The starting design is a nanobody directed at a phage envelope protein from Staphylococcus.

Target sequence: MKFTKFNLKQALNSEVSTADFPETLKKIRECSVAKYVYDVKKGIYTFTNQDGDEIHIEGNSTSIIIPRHVDKTAFNEVLQASRAGEFTFDEFCNRAASFGIASWLVDLIHFNTTYFSKSGDVVKIVEIPKN

Starting nanobody: QVQLVESGGGLVQAGDSLTLSCAASGRTSSIHYMGWFRQHPGKEREFVASIGWGTGKTYYADSVKGRFTISRDDVKNMVYLQMNSLKPEDTAVYYCAALVVSFDDGGLRPRNYWGQGTQVTVSS

Computed backbone of the complex, before any changes:
Amino acid sequence: MKFTKFNLKQALNSEVSTADFPETLKKIRECSVAKYVYDVKKGIYTFTNQDGDEIHIEGNSTSIIIPRHVDKTAFNEVLQASRAGEFTFDEFCNRAASFGIASWLVDLIHFNTTYFSKSGDVVKIVEIPKN
Amino acid sequence: QVQLVESGGGLVQAGDSLTLSCAASGRTSSIHYMGWFRQHPGKEREFVASIGWGTGKTYYADSVKGRFTISRDDVKNMVYLQMNSLKPEDTAVYYCAALVVSFDDGGLRPRNYWGQGTQVTVSS
């Protein structure tokens, strides 16, 4: 698949719940994405290919005020519920924001997601199952 | 900004070994991964191997697993790629790469930095 806004929007729009995340990531990788960042407050994806080209896609911004203090225990519970398919993507984003998560980096070379606080501190690194 | 300098490339025969080195300088405190990509003529760069800076965890492309070993000296900001049992298919320009994750007024900013590349040629 070509690295285009159209193809990436198609991949994102296929997700119904957070349980679909591994399949959504497979579609994103097929669009030649090496990594992407999601900014929770702005609701913006920034996709990057191996050449450093960027594509920005708007999701839904959040009205949640992201606290400076991170509640790691609560966020871990949100992640467990997310894997069980309890959320839409927007619901996950609002829950993560309420517990202090401001952004995350999805790395499709190393197959992990790194979650960051409002101040840029690493909160958690979660492995992504390979296909 | 991060600068990467590769060394150790050359011409070898199939079955030989070769070690590549990469030195990182500049603002190295935010390095997340360092490693190697390679580029065959007319093709896109492909991932070879990397090591996580904070974790020490190593990653390999399937085509090199068991033959290549990545290691680091994080005091000197050096990464090494030991390439054993080289094949003609390993012939490529090898690029050192660093993924730097920084945080600025625009938010989270991951960036790749690349060396100039070093040629590895494996003759049959």

Numbering is sequential along each chain and follows no antibody scheme. All structures and binding changes described here are computed predictions, not experimental observations.

The nanobody's CDR3 lies across the target's strands, setting Leu99, Val101, Leu108 and Pro110 against a largely nonpolar patch formed by target Lys35, Val37, Ser103, Leu105 and Phe116. Binder Tyr33 in CDR1, with Ser50 and Tyr59 in CDR2, surrounds His110 in a target loop. Binder Lys57 forms a salt bridge with target Glu127, while framework Phe37 and Phe47 meet target Gln50 and Ile109. This is the initial working design, and each variant is compared with the working design of the moment.

The first mutation, F103Y, adds a hydroxyl to a CDR3 ring resting on the target loop of Lys118, Ser119 and Gly120. Predicted binding is essentially unchanged, so Phe103 stays. The tyrosine keeps those contacts and hydrogen-bonds to the backbone of Lys118, a gain that may only repay the cost of displacing water.

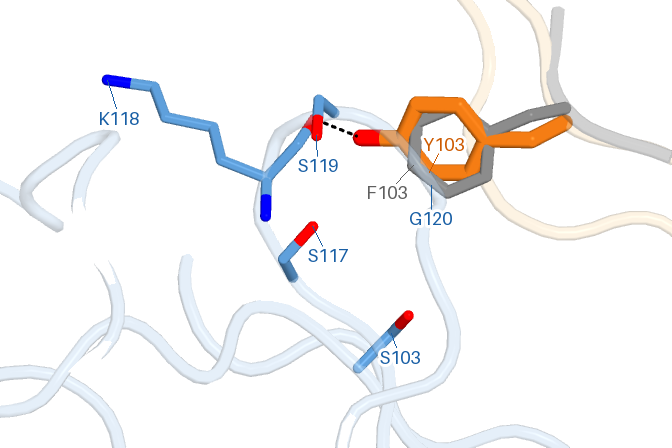
F103Y beside target Lys118, Ser119 and Gly120, with the old side chain gray, the new one orange and target residues blue. Only one of the repeated predictions is pictured each time, with dashes for its possible hydrogen bonds; the text goes by what most predictions agree on, which may be fewer bonds.

Next, F103Y is paired with L108P, which replaces a leucine touching target Val37, Ser103 and Phe116. Predicted affinity falls sharply, and no reliable binding mode emerges. Since F103Y alone is neutral, proline is the likely cause: it offers less nonpolar surface and constrains the backbone.

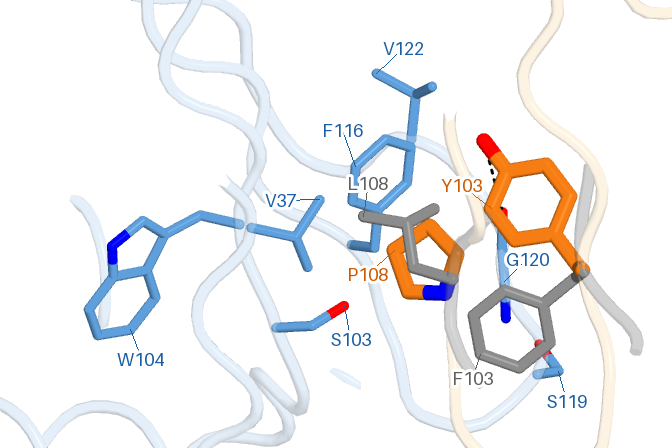
F103Y and L108P with target Val37, Phe116, Ser119 and Gly120.

L108F puts an aromatic ring in place of the same leucine, by target Val37 and Phe116. This variant is predicted to bind far worse and cannot be placed with confidence. Together with the proline result, this suggests a site that needs leucine's shape as well as its hydrophobicity.

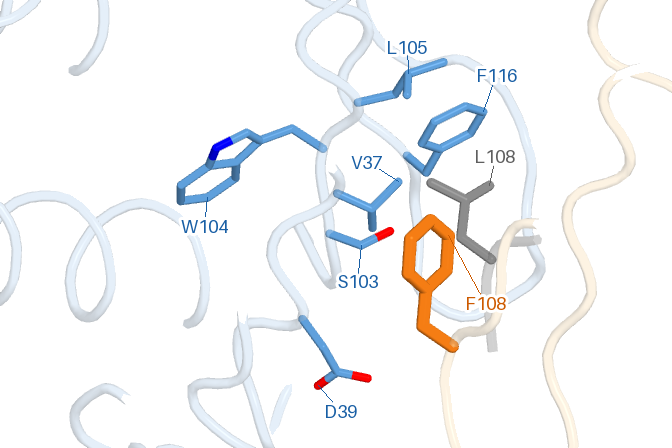
L108F with target Val37, Ser103 and Phe116.

L99I shifts the branch point of a CDR3 side chain lying against target Lys35. Predicted binding is greatly reduced. There are no dependable contacts to examine, though branching next to the backbone may disturb the loop.

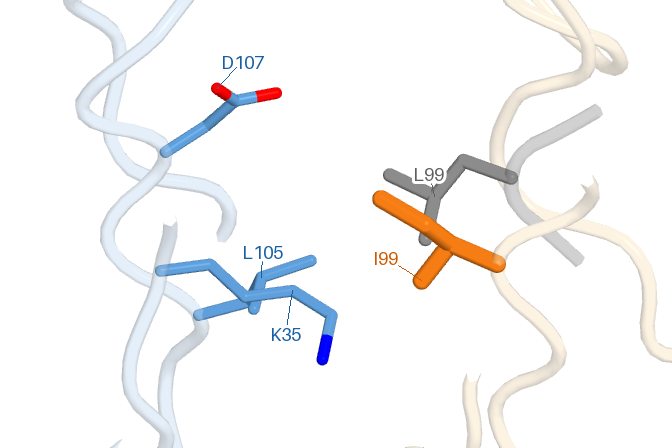
L99I near target Lys35, Leu105 and Asp107.

P110R replaces the CDR3 proline that meets target Lys35, Val37 and Leu105. The variant is expected to be a much weaker binder, and its position on the target is uncertain. A long, positive side chain probably suits neither the nonpolar patch nor the lysine.

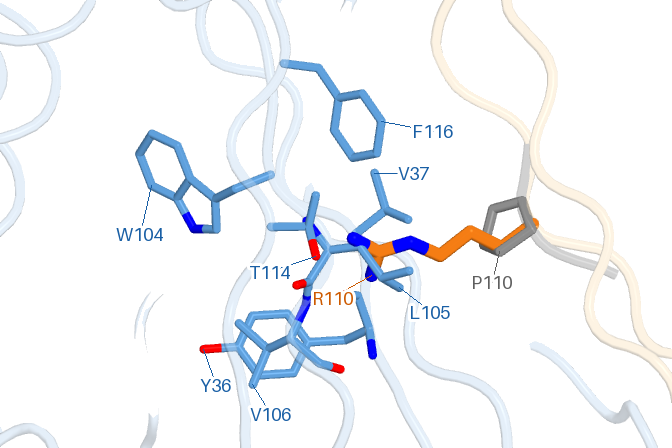
P110R laid onto the earlier design's pose, near target Val37, Leu105 and Phe116.

Y33D and S50T together alter two neighbors of target His110: binder Tyr33 also hydrogen-bonds to target Asn112, and Ser50 to the histidine itself. Predicted affinity drops steeply, leaving no trustworthy model of the complex. Trading a ring for a short acid is a plausible cause, but the two effects cannot be separated.

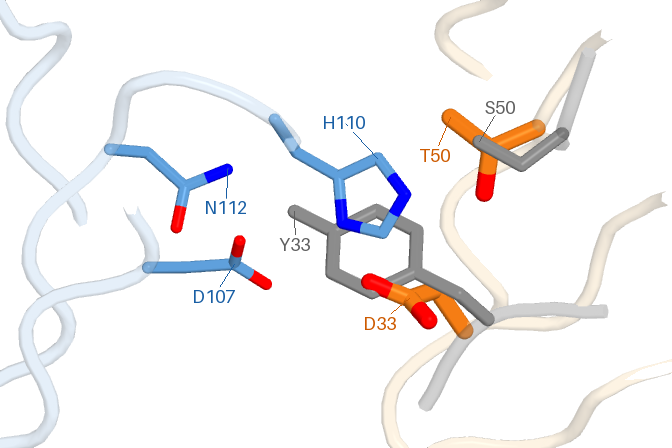
Y33D and S50T with target Asp107, His110 and Asn112.

Y59N exchanges the CDR2 ring against target His110 for a small amide. The variant is predicted to bind much worse. Its pose is unresolved, but asparagine presumably cannot cover the histidine as tyrosine does.

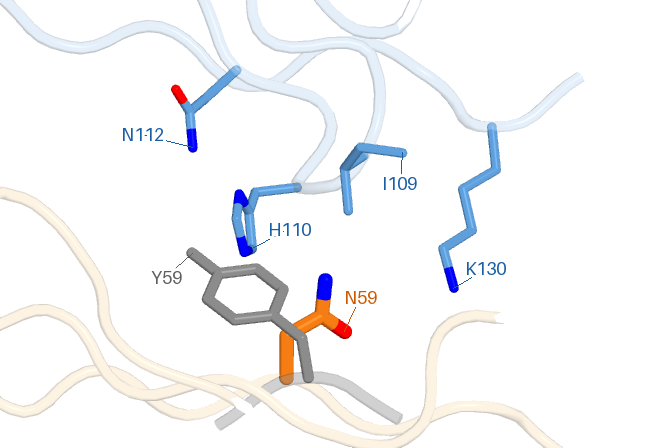
Y59N near target Ile109, His110 and Asn112.

G54V in CDR2 and G107T in CDR3 add side chains where neither glycine has a lasting target contact. Predicted affinity rises, and both mutations enter the working design. Thr107 grazes target Lys42, while Val54 finds no consistent partner. So little contact hardly explains the gain; either mutation might help by limiting loop flexibility.

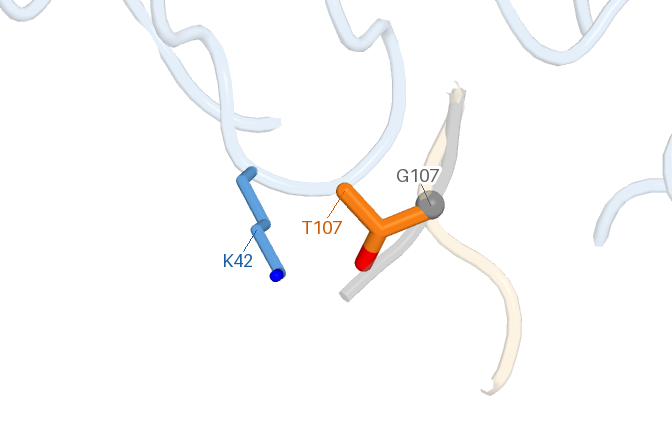
G107T beside target Lys42.

Y33A and Y59R replace both tyrosines flanking target His110, each of which now hydrogen-bonds to target Asn112. Predicted binding is severely reduced, with no well-defined complex. Losing both rings probably dismantles the histidine's enclosure, though each mutation's share is unknown.

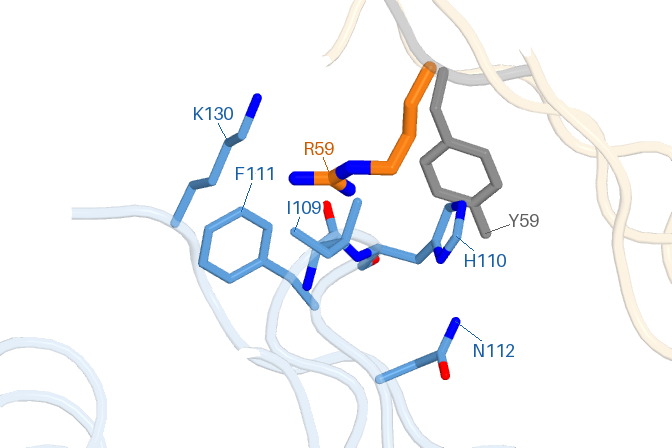
Y59R laid onto the earlier design's pose, near target His110, Asn112 and Lys130.

In CDR2, T55Y enlarges a residue that brushes target Ile125, while Y59S shortens the one meeting target His110 and Asn112. The pair is predicted to bind far worse. Tyr55 settles against Ile125, but Ser59 loses its hold on the target, suggesting that the new contact cannot make up for the old ones.

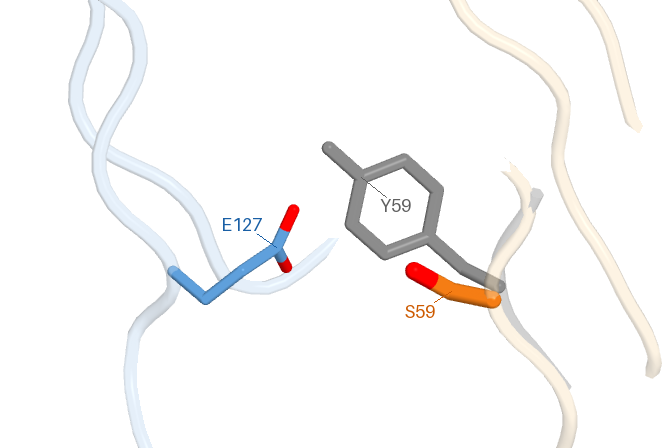
Y59S with target Glu127, the old binder laid onto the new pose.

F103L removes the CDR3 ring from beside target Lys118, Ser119 and Gly120. Predicted binding is improved, and Leu103 joins the working design. It touches only Ser119 and Gly120, while binder Arg109 gains a salt bridge to target Glu54. The smaller side chain may let CDR3 sit more favorably.

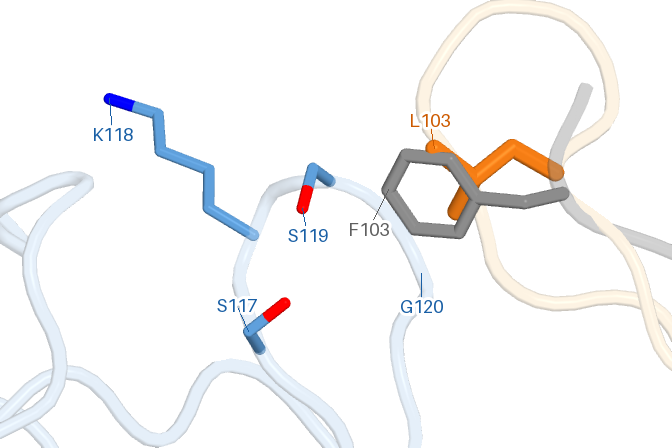
F103L beside target Lys118, Ser119 and Gly120.

S50T and Y59L change the serine hydrogen-bonded to target His110 and the tyrosine spanning target His110 and Asn112. Predicted affinity falls a long way. Thr50 preserves serine's contacts, and Leu59 still touches the histidine but loses the bond to Asn112. A like-charge pairing of binder Lys65 and target Lys130 also disappears. The missing tyrosine is the likelier cause, although neither mutation is tested alone.

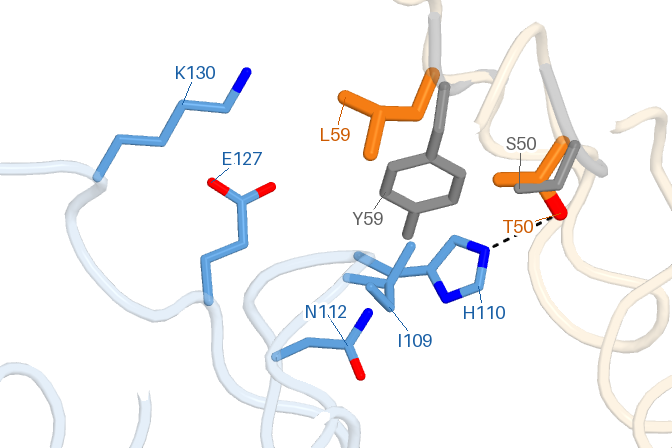
Y59L and S50T with target His110, Asn112 and Lys130.

L103Y returns a ring to the position where leucine touches target Ser119 and Gly120. The variant is expected to be a weaker binder. Contact with target Lys118 returns, but the bridge from binder Arg109 to target Glu54 is lost, supporting the idea that a ring here affects how the rest of CDR3 sits.

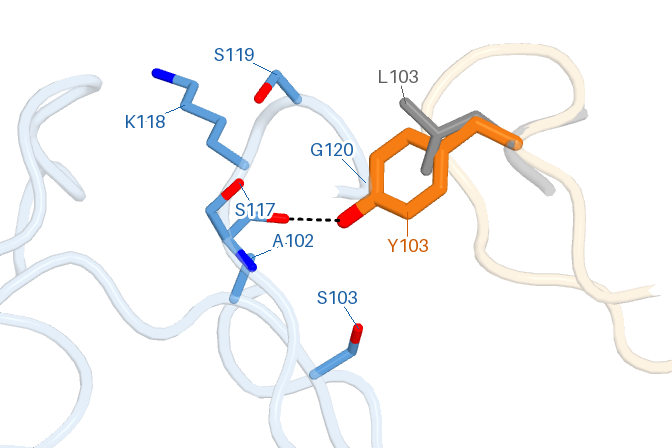
L103Y beside target Lys118, Ser119 and Gly120.

L103P puts proline in place of that leucine, next to target Ser119 and Gly120. Predicted binding is sharply reduced, and no convincing pose is found. Smaller size is apparently not enough; proline may forbid the backbone shape this loop needs.

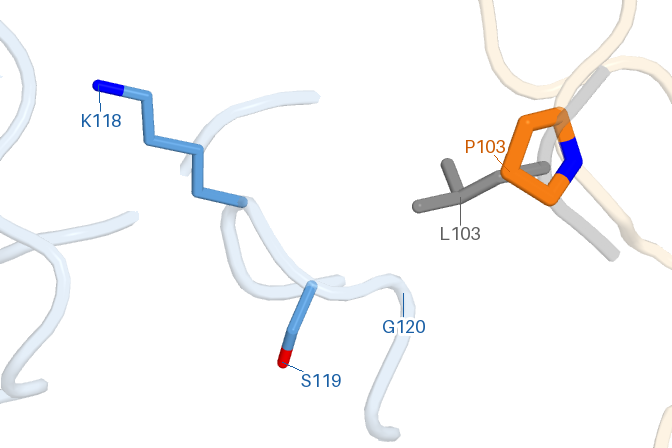
L103P beside target Lys118, Ser119 and Gly120.

G52N adds an amide at a CDR2 glycine with no persistent target contact. The variant is predicted to bind better and becomes the working design. Asn52 lightly touches target Ile125, and binder Phe47 now reaches target His110. The benefit may be indirect, through a small adjustment in how the nanobody sits.

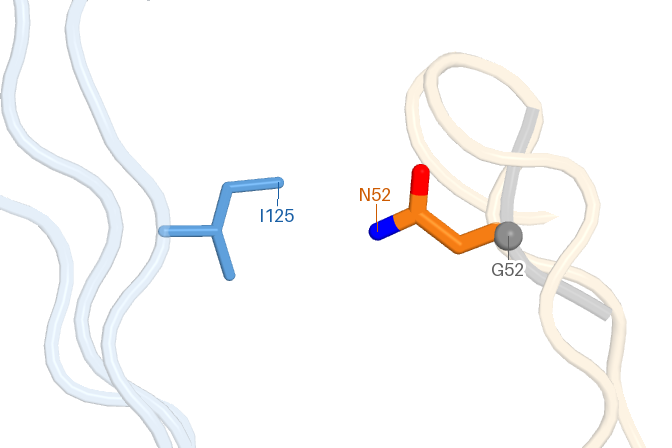
G52N near target Ile125.

Y33L replaces the CDR1 tyrosine that lies against target His110 and hydrogen-bonds to target Asn112. Predicted affinity falls. Leucine keeps the histidine contact but cannot make the bond, which probably outweighs a new contact between binder Val54 and target Val122.

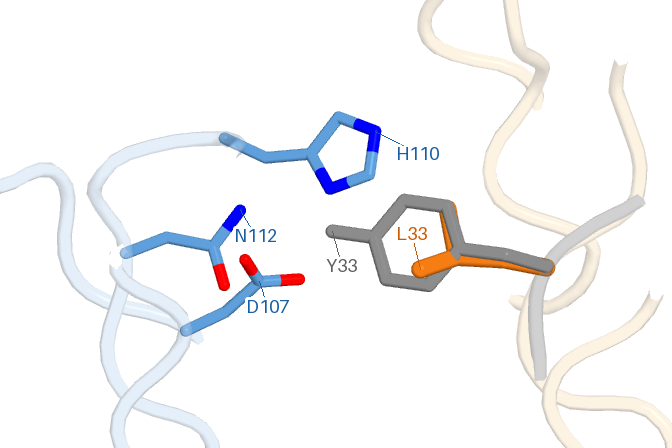
Y33L with target Asp107, His110 and Asn112.

W53L shrinks a CDR2 tryptophan that has no stable contact with the target. Predicted binding is reduced. Leucine has none either, so contacts do not explain the result; the tryptophan may support the loop's shape.

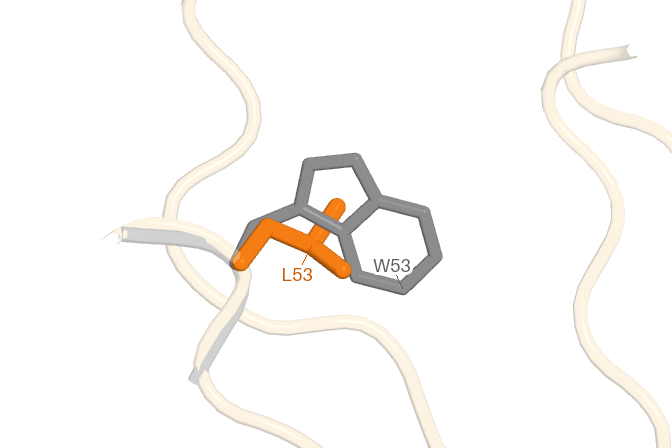
W53L, with no target residue close enough to be drawn.

The best design overall carries G52N, G54V, F103L and G107T. It is predicted to bind far better than the start, with a confidently modelled interface in which binder Thr107 hydrogen-bonds to target Lys42 and binder Arg109 pairs with target Glu54.

Final nanobody: QVQLVESGGGLVQAGDSLTLSCAASGRTSSIHYMGWFRQHPGKEREFVASINWVTGKTYYADSVKGRFTISRDDVKNMVYLQMNSLKPEDTAVYYCAALVVSLDDGTLRPRNYWGQGTQVTVSS

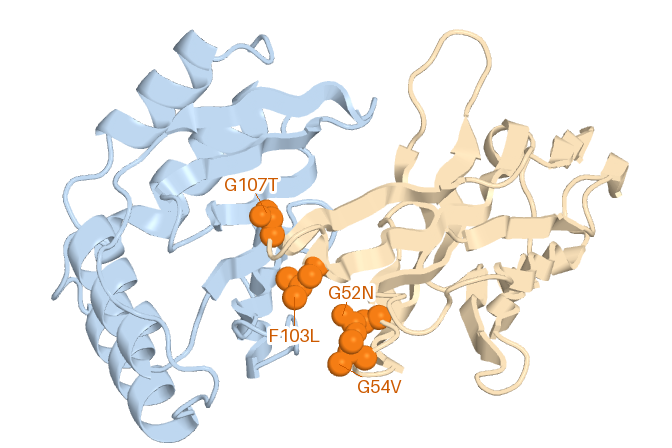
The final complex, with the target pale blue, the binder pale orange and side chains that differ from the start as orange spheres.

Against this target, the predictions favor a binder that holds two areas. Around target His110 and Asn112, they favor tyrosines at binder positions 33 and 59, each supplying a ring and a hydrogen bond, alongside Ser50 and Phe47. On the strands bearing target Lys35, Val37 and Phe116, they favor closely fitted nonpolar side chains: binder Leu99, Leu108 and Pro110.

Room for predicted improvement lies at the edges, with leucine rather than a ring at binder position 103, asparagine at 52, and valine at 54 together with threonine at 107. The predictions argue against removing either tyrosine, reshaping or charging the nonpolar CDR3 contacts, placing proline at 103 or 108, and treating Trp53 as dispensable because it makes no lasting contact with the target.